Designing a nanobody against the DUF1462 domain-containing protein from Brochothrix

Target, the Brochothrix DUF1462 domain-containing protein: MKKNVDFFVYGATILCPSCVNMPSSKDTEEWLRAAIGRKFPDQLFSVTYIDIYSPPEDDIHLNMAHQIIEEDLFYPVVVVDNEILTEGQPRLKKVYRYMEDNGYTPVSRKKENVI

Starting nanobody binder, numbered sequentially like the target: QVQLVESGGGLVQPGGSLRLSCAASGSIGDRSIMGWYRQAPGKQRELVAHIYSNGVAIYADSVKGRFTISRDNAKNTVYLQMNSLKPEDTAVYYCNERQLGRDGPRGIYKTVYNSWGQGTQVTVSS

Backbone model:
């Protein structure tokens, strides 16, 4: 039985001075949601953006936001099942592999290439 | 685990200011979140502000622009400057320390302990 996969993308809208012209963590969250939706149509999942400077009050998000800031992790940080999947720009192959391992059915390569 | 002692509460008119202090009885760990929570009669305890060990602060929406949290690591003390106080700010204010460790999966931060102070009353009334 397939479980619903819930991704959390932790990041900030404030860019570091040396990171000019890089996409924001929010842009990455939106891009990731769209990419997953195209690869696994009509299959429930979520991608939630967490601003590390305004996290929800629950322990999981507070502790992750604190760790990213304290350890200067390279955001955006993608978290699933309370484990870091990626730091920095997400690698779609790793995300898609995770979805497939959790029972999601990907579209064919030919349909993927239409858009 | 440290003891936390709040001070600075009292009675103040609407529009007034108070500064709360929270002194820790020992060294606060490197990976700590210090915070202020409040509880009004008949309500659940709610977050007011957090401050991380590196000085980054997070505020509840209801207090943004009016309250400022700050931290003096050398004195093991956290402060809450409360300006433009309203009757709705009437509550017992509690200091909190959340100590984190790398005991989670693959070194993810996990809470080691929480410490709470005894609370200090803030009353905003004309």
């Amino acid at each position: 039985m397939k479980k619903n996969v819930d991704f959390f993308v932790y990041g900030a809208t404030i860019l570091c001075p040396s990171c000019v012209n890089m996409p924001s963590s929010k842009d990455t969250e939106e891009w990731l949601r769209a990419a997953i939706g195209r690869k696994f149509p009509d299959q429930l999942f979520s991608v939630t953006y967490i601003d590390i400077y305004s996290p929800p009050e629950d322990d999981i998000h507070l502790n992750m936001a604190h760790q990213i800031i304290e350890e200067d992790l390279f955001y955006p940080v993608v978290v699933v099942d309370n484990e870091i999947l990626t730091e920095g720009q997400p690698r779609l192959k790793k995300v898609y592999r995770y979805m497939e391992d959790n029972g999601y059915t990907p579209v064919s390569r030919k349909k993927e290439n239409v858009i | 685990q440290v003891q936390l002692v709040e001070s600075g509460g009292g009675l103040v008119q609407p529009g007034g200011s108070l500064r709360l202090s929270c002194a820790a009885s020992g060294s606060i760990g490197d990976r700590s979140i210090m915070g202020w929570y409040r509880q009004a009669p008949g309500k659940q305890r709610e977050l007011v502000a957090h401050i991380y060990s590196n000085g980054v602060a997070i505020y509840a929406d209801s207090v943004k622009g009016r309250f400022t949290i700050s931290r003096d690591n050398a004195k093991n003390t956290v402060y809450l400057q409360m300006n433009s106080l309203k009757p709705e700010d009437t509550a017992v204010y509690y200091c909190n320390e959340r100590q984190l460790g790398r005991d989670g999966p693959r070194g993810i931060y996990k809470t080691v302990y929480n410490s709470w102070g005894q609370g200090t009353q803030v009353t905003v009334s004309s």

Every structure and every effect on binding described here comes from computation, not experiment.

Step 1. Should the binder variant N54Q/Y109H be considered a downgrade from the starting design?

Prediction: Yes, a large downgrade. In the binder's CDR3, Y109 lies against target N63, H66, Q67 and E71 and hydrogen-bonds to the last two, while N54 in CDR2 only grazes the target. The variant cannot be placed reliably. Losing the larger ring is a plausible cause, though the mutations are not separated.

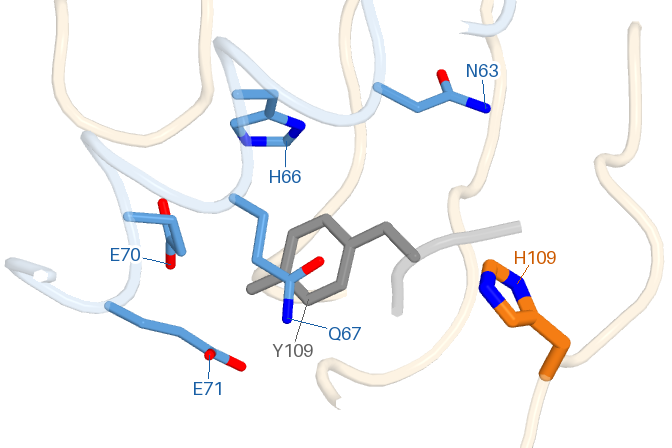
Y109H laid onto the earlier pose, with the old side chain gray, the new one orange and target N63, H66, Q67, E70 and E71 blue. Here and below, any dashes link polar atoms that lie close in one sampled model; the description keeps to bonds found in a majority of the models.

Step 2. Claim: P105R/I108T makes a better binder than the starting design. Agree or disagree?

Prediction: Agree, it is expected to bind better. In CDR3, T108 keeps isoleucine's contact with target M64 and adds hydrogen bonds to target N82, suggesting that a small polar side chain suits this spot. Position 105 makes no lasting contact before or after, but neighbouring R106 gains a salt bridge to target D81. Both mutations are carried forward.

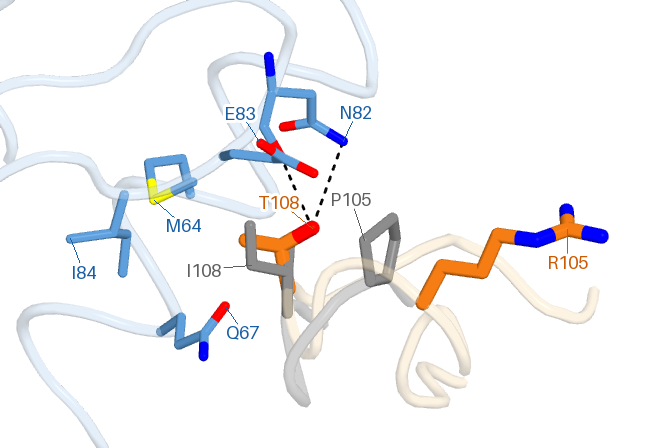
I108T and P105R with target M64, Q67, N82, E83 and I84.

Step 3. With V56K/R106W, would the binder hold the target more firmly than the best design so far?

Prediction: No, less firmly. K56 in CDR2 still touches target I69 and adds a salt bridge to target D72. In CDR3, however, W106 gives up arginine's bonds to target D81 and engages only target E83. This acidic patch probably prefers a positive charge.

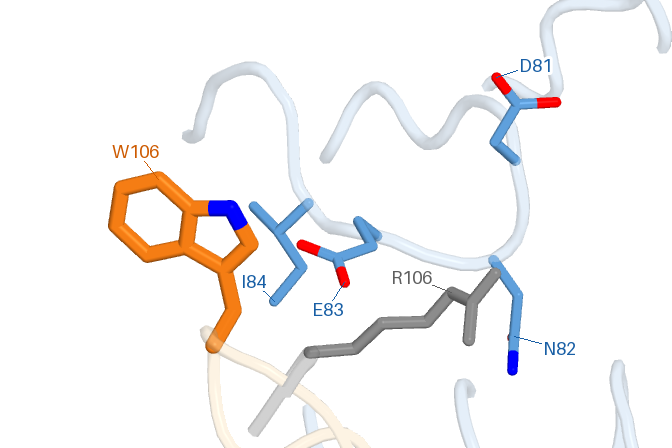
R106W with target D81, N82, E83 and I84.

Step 4. How does I33Q/Y109N affect the thermodynamic favourability of binding?

Prediction: It goes down sharply. Position 33 in CDR1 still meets target H66, but N109 merely brushes target N82, leaving tyrosine's place on the helix. The binder shifts, and its R102 loses a salt bridge to target E71. Asparagine seems too small to stand in for the ring.

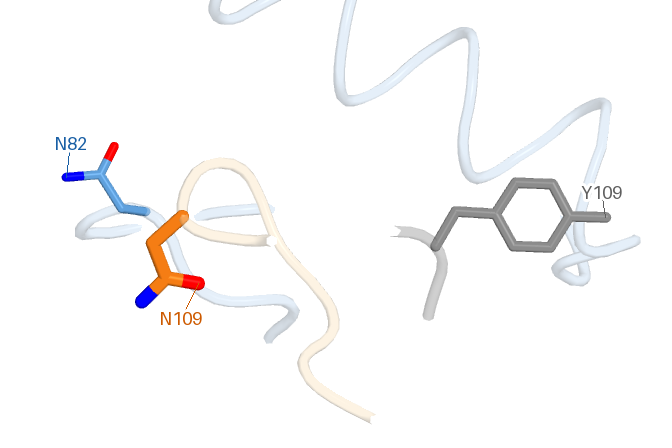
Y109N with target N82, the old binder laid onto the new pose.

Step 5. How does binding shift, if at all, with S53Y/Y109R?

Prediction: It shifts far downward. R109 forms a salt bridge with target E71 but no longer covers target N63 and H66. In CDR2, tyrosine loses serine's hydrogen bond to target E70, and the pose moves. A matching charge apparently cannot repay these losses.

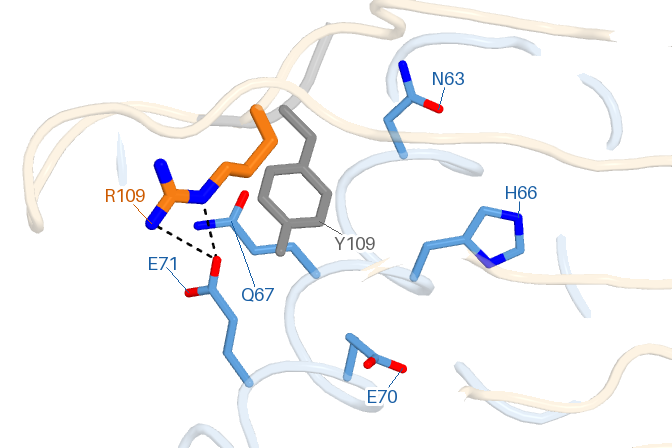
Y109R with target N63, H66, Q67, E70 and E71.

Step 6. Is R102K/T111G a downgrade from the best design so far?

Prediction: Yes, a severe one. Both positions lie in CDR3, where R102 pairs with target E71 and T111 hydrogen-bonds to target N63. Lysine keeps the charge, whereas glycine removes the hydroxyl and loosens the backbone. That may be the greater harm, but there is no dependable pose to check.

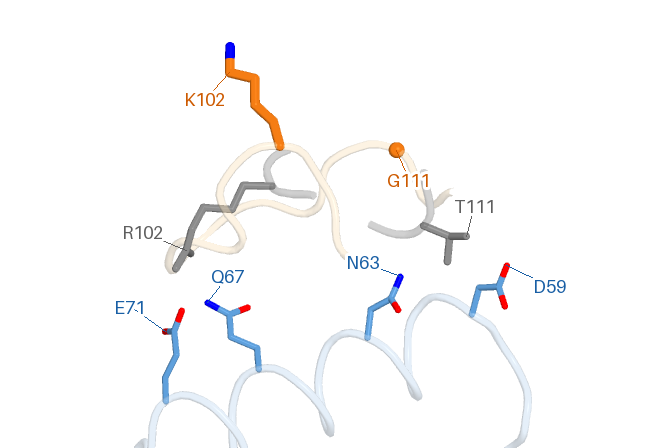
R102K and T111G with target D59, N63, Q67 and E71.

Step 7. Claim: I58P/L100Y improves on the best design so far. Agree or disagree?

Prediction: Disagree; modelled binding is far worse. Beforehand, I58 in CDR2 rests on target Y53, and L100 in CDR3 on target H66. Proline could distort the backbone and tyrosine could crowd the helix, but both ideas are guesses because the variant's placement is uncertain.

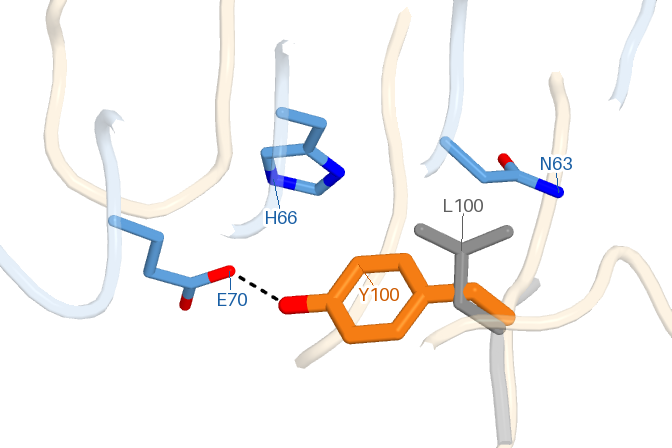
L100Y with target N63, H66 and E70.

Step 8. Would I33V/K110Y give the binder a firmer hold on the target?

Prediction: Yes, a firmer one. The smaller V33 still touches target H66, and position 110 in CDR3 only skims target N63 with either side chain, so these contacts do not explain the gain. A subtle resettling of CDR2 may contribute, as Y52 gains a hydrogen bond to target H66 and the S53 backbone gains one to target E70. Both mutations are kept.

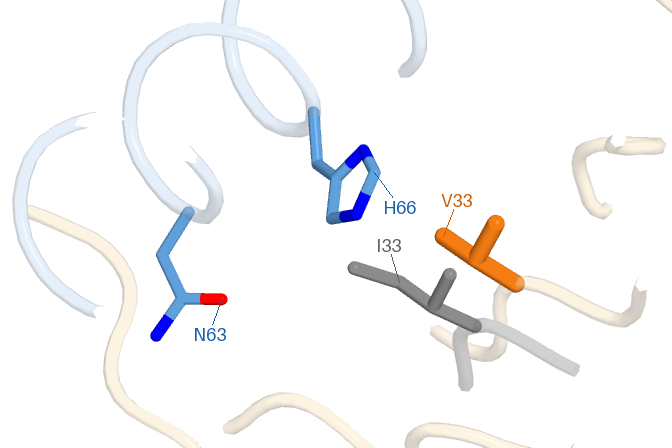
I33V with target N63 and H66.

Step 9. What does H50Y/R102K do to the favourability of binding?

Prediction: It goes down. In CDR2, H50 hardly reaches target H66, whereas Y50 leans on target L62. K102 preserves the salt bridge to target E71. The hydrogen bonds just gained by binder Y52 and S53 disappear, perhaps because the bulkier ring nudges CDR2.

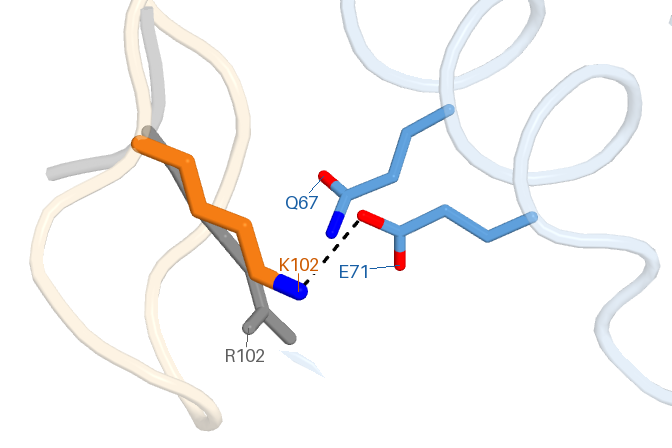
R102K with target Q67 and E71.

Step 10. Which way, if any, does binding move with R98Y/Y109K?

Prediction: Steeply downward. These CDR3 mutations remove both the arginine that pairs with target D59 and the ring that lies along the target helix. No trustworthy pose emerges, and either loss could be responsible.

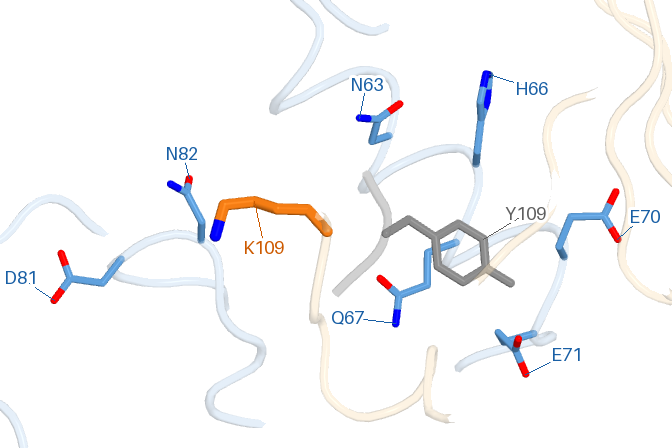
Y109K with target N63, H66, Q67, E70, E71, D81 and N82.

Step 11. Should V33H/S53Y count as a downgrade from the best design so far?

Prediction: Yes, a large downgrade. H33 adds a hydrogen bond to target H66, but tyrosine at binder position 53 loses serine's bonds to target E70 and finds no stable partner. Binder Y52 also loses its bond to target H66. Two larger rings may be hard to accommodate here.

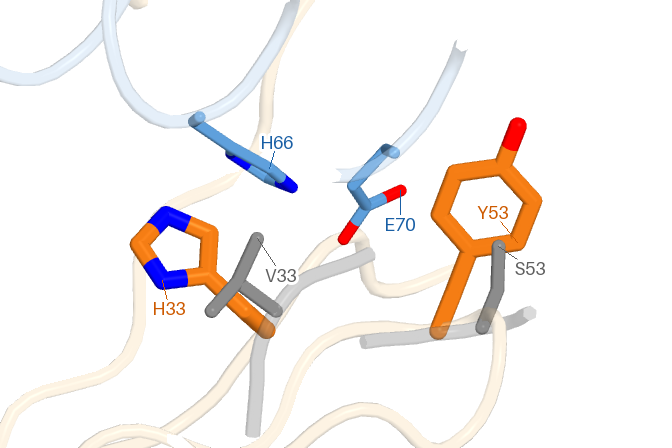
V33H and S53Y with target H66 and E70.

Step 12. Claim: Y52F/N54T binds better than the best design so far. Agree or disagree?

Prediction: Disagree; it is expected to bind worse. F52 still sits against target H66 and I69 but lacks the hydroxyl to bond with that histidine. T54 touches target I69 and E70 without asparagine's hydrogen bonds to their backbone. Packing alone seems a poor substitute for these polar links from CDR2.

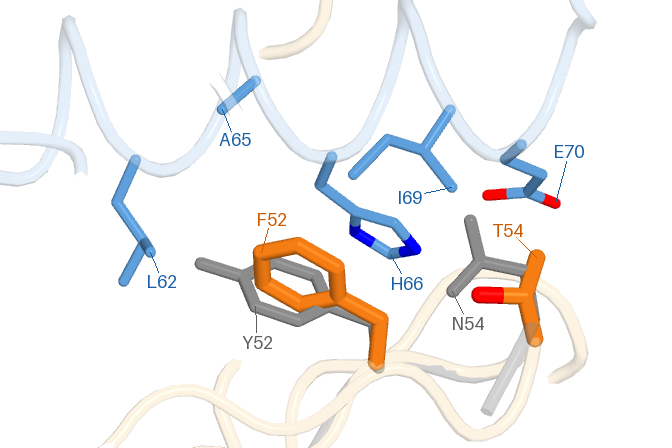
Y52F and N54T with target L62, A65, H66, I69 and E70, the old binder laid onto the new pose.

Step 13. Would a binder carrying Y52H/S53R grip the target more firmly?

Prediction: Yes, more firmly. H52 keeps tyrosine's packing and hydrogen-bonds to both H66 and E70 of the target, plausibly because its ring offers two nitrogens. R53 has no consistent contact, so serine's bonds to target E70 appear dispensable in this setting. Framework L47 also gains contact with target E57. Both mutations are carried forward.

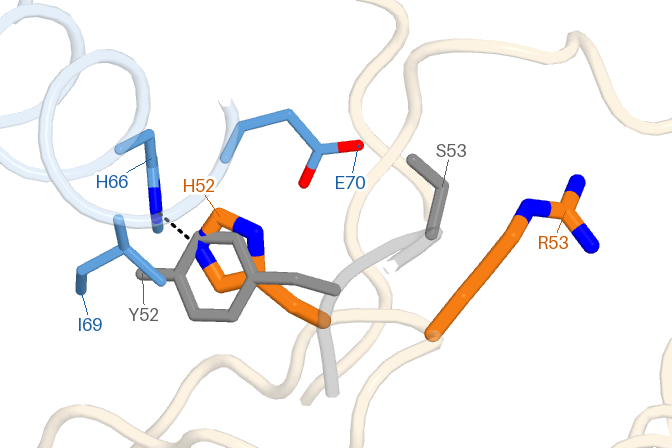
Y52H and S53R with target H66, I69 and E70.

Step 14. How is the favourability of binding affected by G107R/Y109F?

Prediction: It goes down. Position 107 in CDR3 keeps its backbone hydrogen bond to target Q67. F109 preserves the ring's packing but loses the hydrogen bond to target E71, suggesting that the hydroxyl matters. Replacing a flexible glycine may also cost something, and framework K64 loses a salt bridge to target D51.

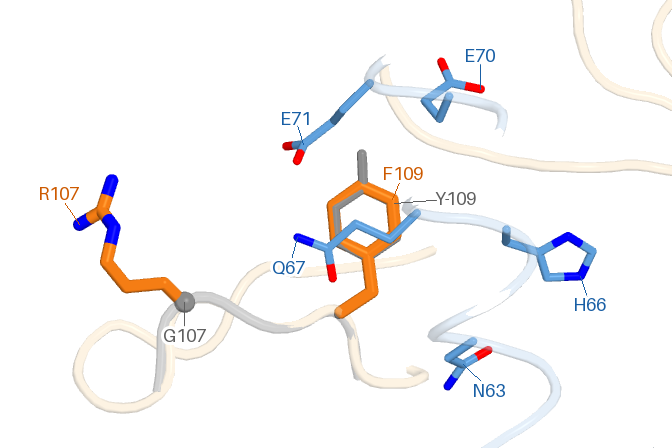
Y109F and G107R with target N63, H66, Q67, E70 and E71.

Step 15. Does binding shift with Y59L/Y109M, and if so, how?

Prediction: It shifts far downward. Position 59 in CDR2 bonds to target Y53 and S54 through its backbone, and leucine retains those bonds. M109 loses tyrosine's contacts with target N63, H66 and E70 and its hydrogen bond to target E71, making it the likelier cause.

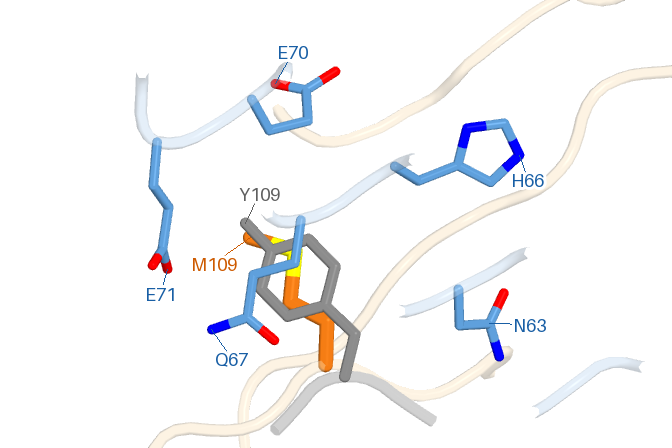
Y109M with target N63, H66, Q67, E70 and E71.

Step 16. Should we regard Y59M/R102K as a downgrade from the best design so far?

Prediction: No, essentially a lateral move, and it is not adopted. M59 keeps the backbone bonds to target Y53 and S54, and K102 keeps the salt bridge to target E71. Lysine thus seems tolerable, which points toward T111G and H50Y as the liabilities in steps 6 and 9.

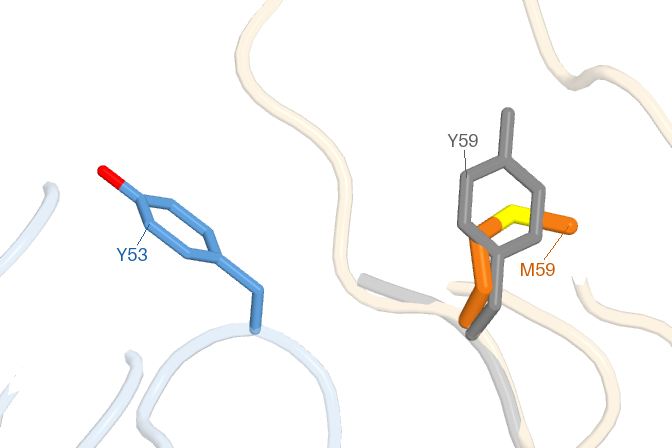
Y59M with target Y53.

Step 17. Claim: I58P/R106L is a better binder than the best design so far. Agree or disagree?

Prediction: Disagree; computed binding is worse. I58 spans target Y53, P55 and H66, while proline reaches only the first. L106 still touches target E83 but cannot form arginine's salt bridges to target D81 and E83. As in step 3, losing this charge probably contributes.

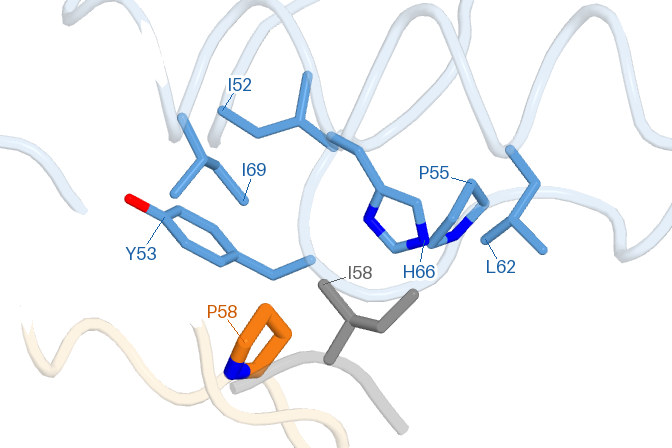
I58P with target I52, Y53, P55, L62, H66 and I69.

Step 18. With V33I/H52Y, would the binder hold on more firmly?

Prediction: No, far less firmly. Both mutations restore starting residues. I33 still meets target H66, and Y52 rests on target H66 and I69, but histidine's hydrogen bonds to target H66 and E70 are gone. Binder H50 also loses a bond to target H66. The larger pair may fit poorly around that residue.

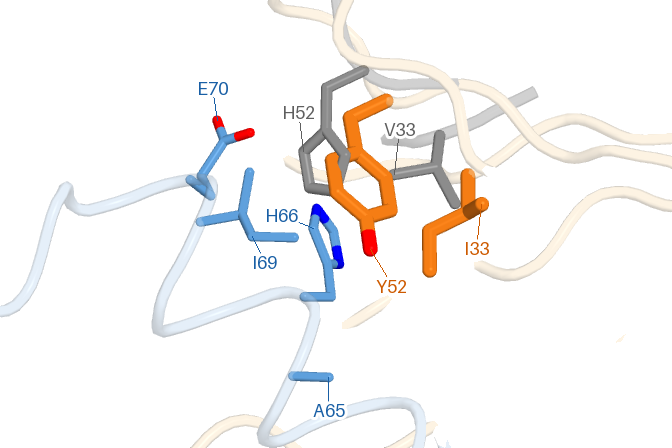
H52Y and V33I with target A65, H66, I69 and E70.

The best design overall comes from step 13. It carries I33V/Y52H/S53R/P105R/I108T/K110Y, has a confidently modelled interface and is predicted to bind far better than the starting nanobody.

Final sequence: QVQLVESGGGLVQPGGSLRLSCAASGSIGDRSVMGWYRQAPGKQRELVAHIHRNGVAIYADSVKGRFTISRDNAKNTVYLQMNSLKPEDTAVYYCNERQLGRDGRRGTYYTVYNSWGQGTQVTVSS

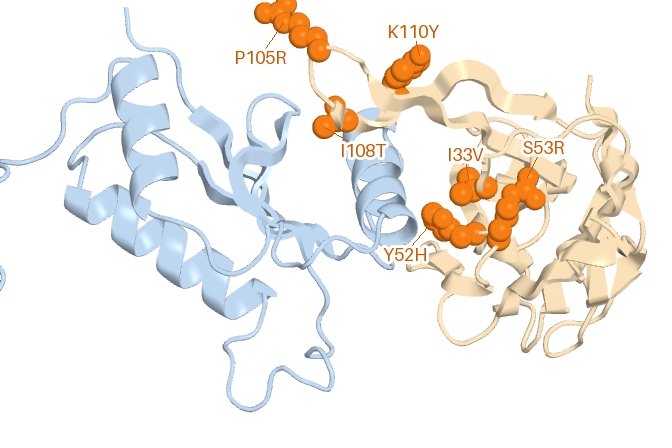
The whole final complex, with the target pale blue, the binder pale orange and side chains that differ from the start as orange spheres.

The predictions favour a binder that covers the target helix from D59 to E71 with side chains that both pack and hydrogen-bond. Binder Y109 appears central, since every variant replacing it fares worse, with the smallest loss in the one containing phenylalanine. Around target H66 and E70, the favoured combination is a compact V33 and a polar H52, with aliphatic I58 and L100 packing alongside.

The predictions also favour positive charges facing the target's acids: binder R98 at target D59, arginine or lysine at binder 102 for target E71, and binder R106 at target D81 and E83. Small polar T108 and T111 suit target N82 and N63, respectively. Binder position 59 works through its backbone, while R53, R105 and Y110 have no clear contact role.

They disfavour removing the ring at binder position 109 or the charge at 106, along with proline at 58, glycine at 111 and tyrosine at 50 or 53. Because the mutations all come in pairs, each single-position preference remains an inference.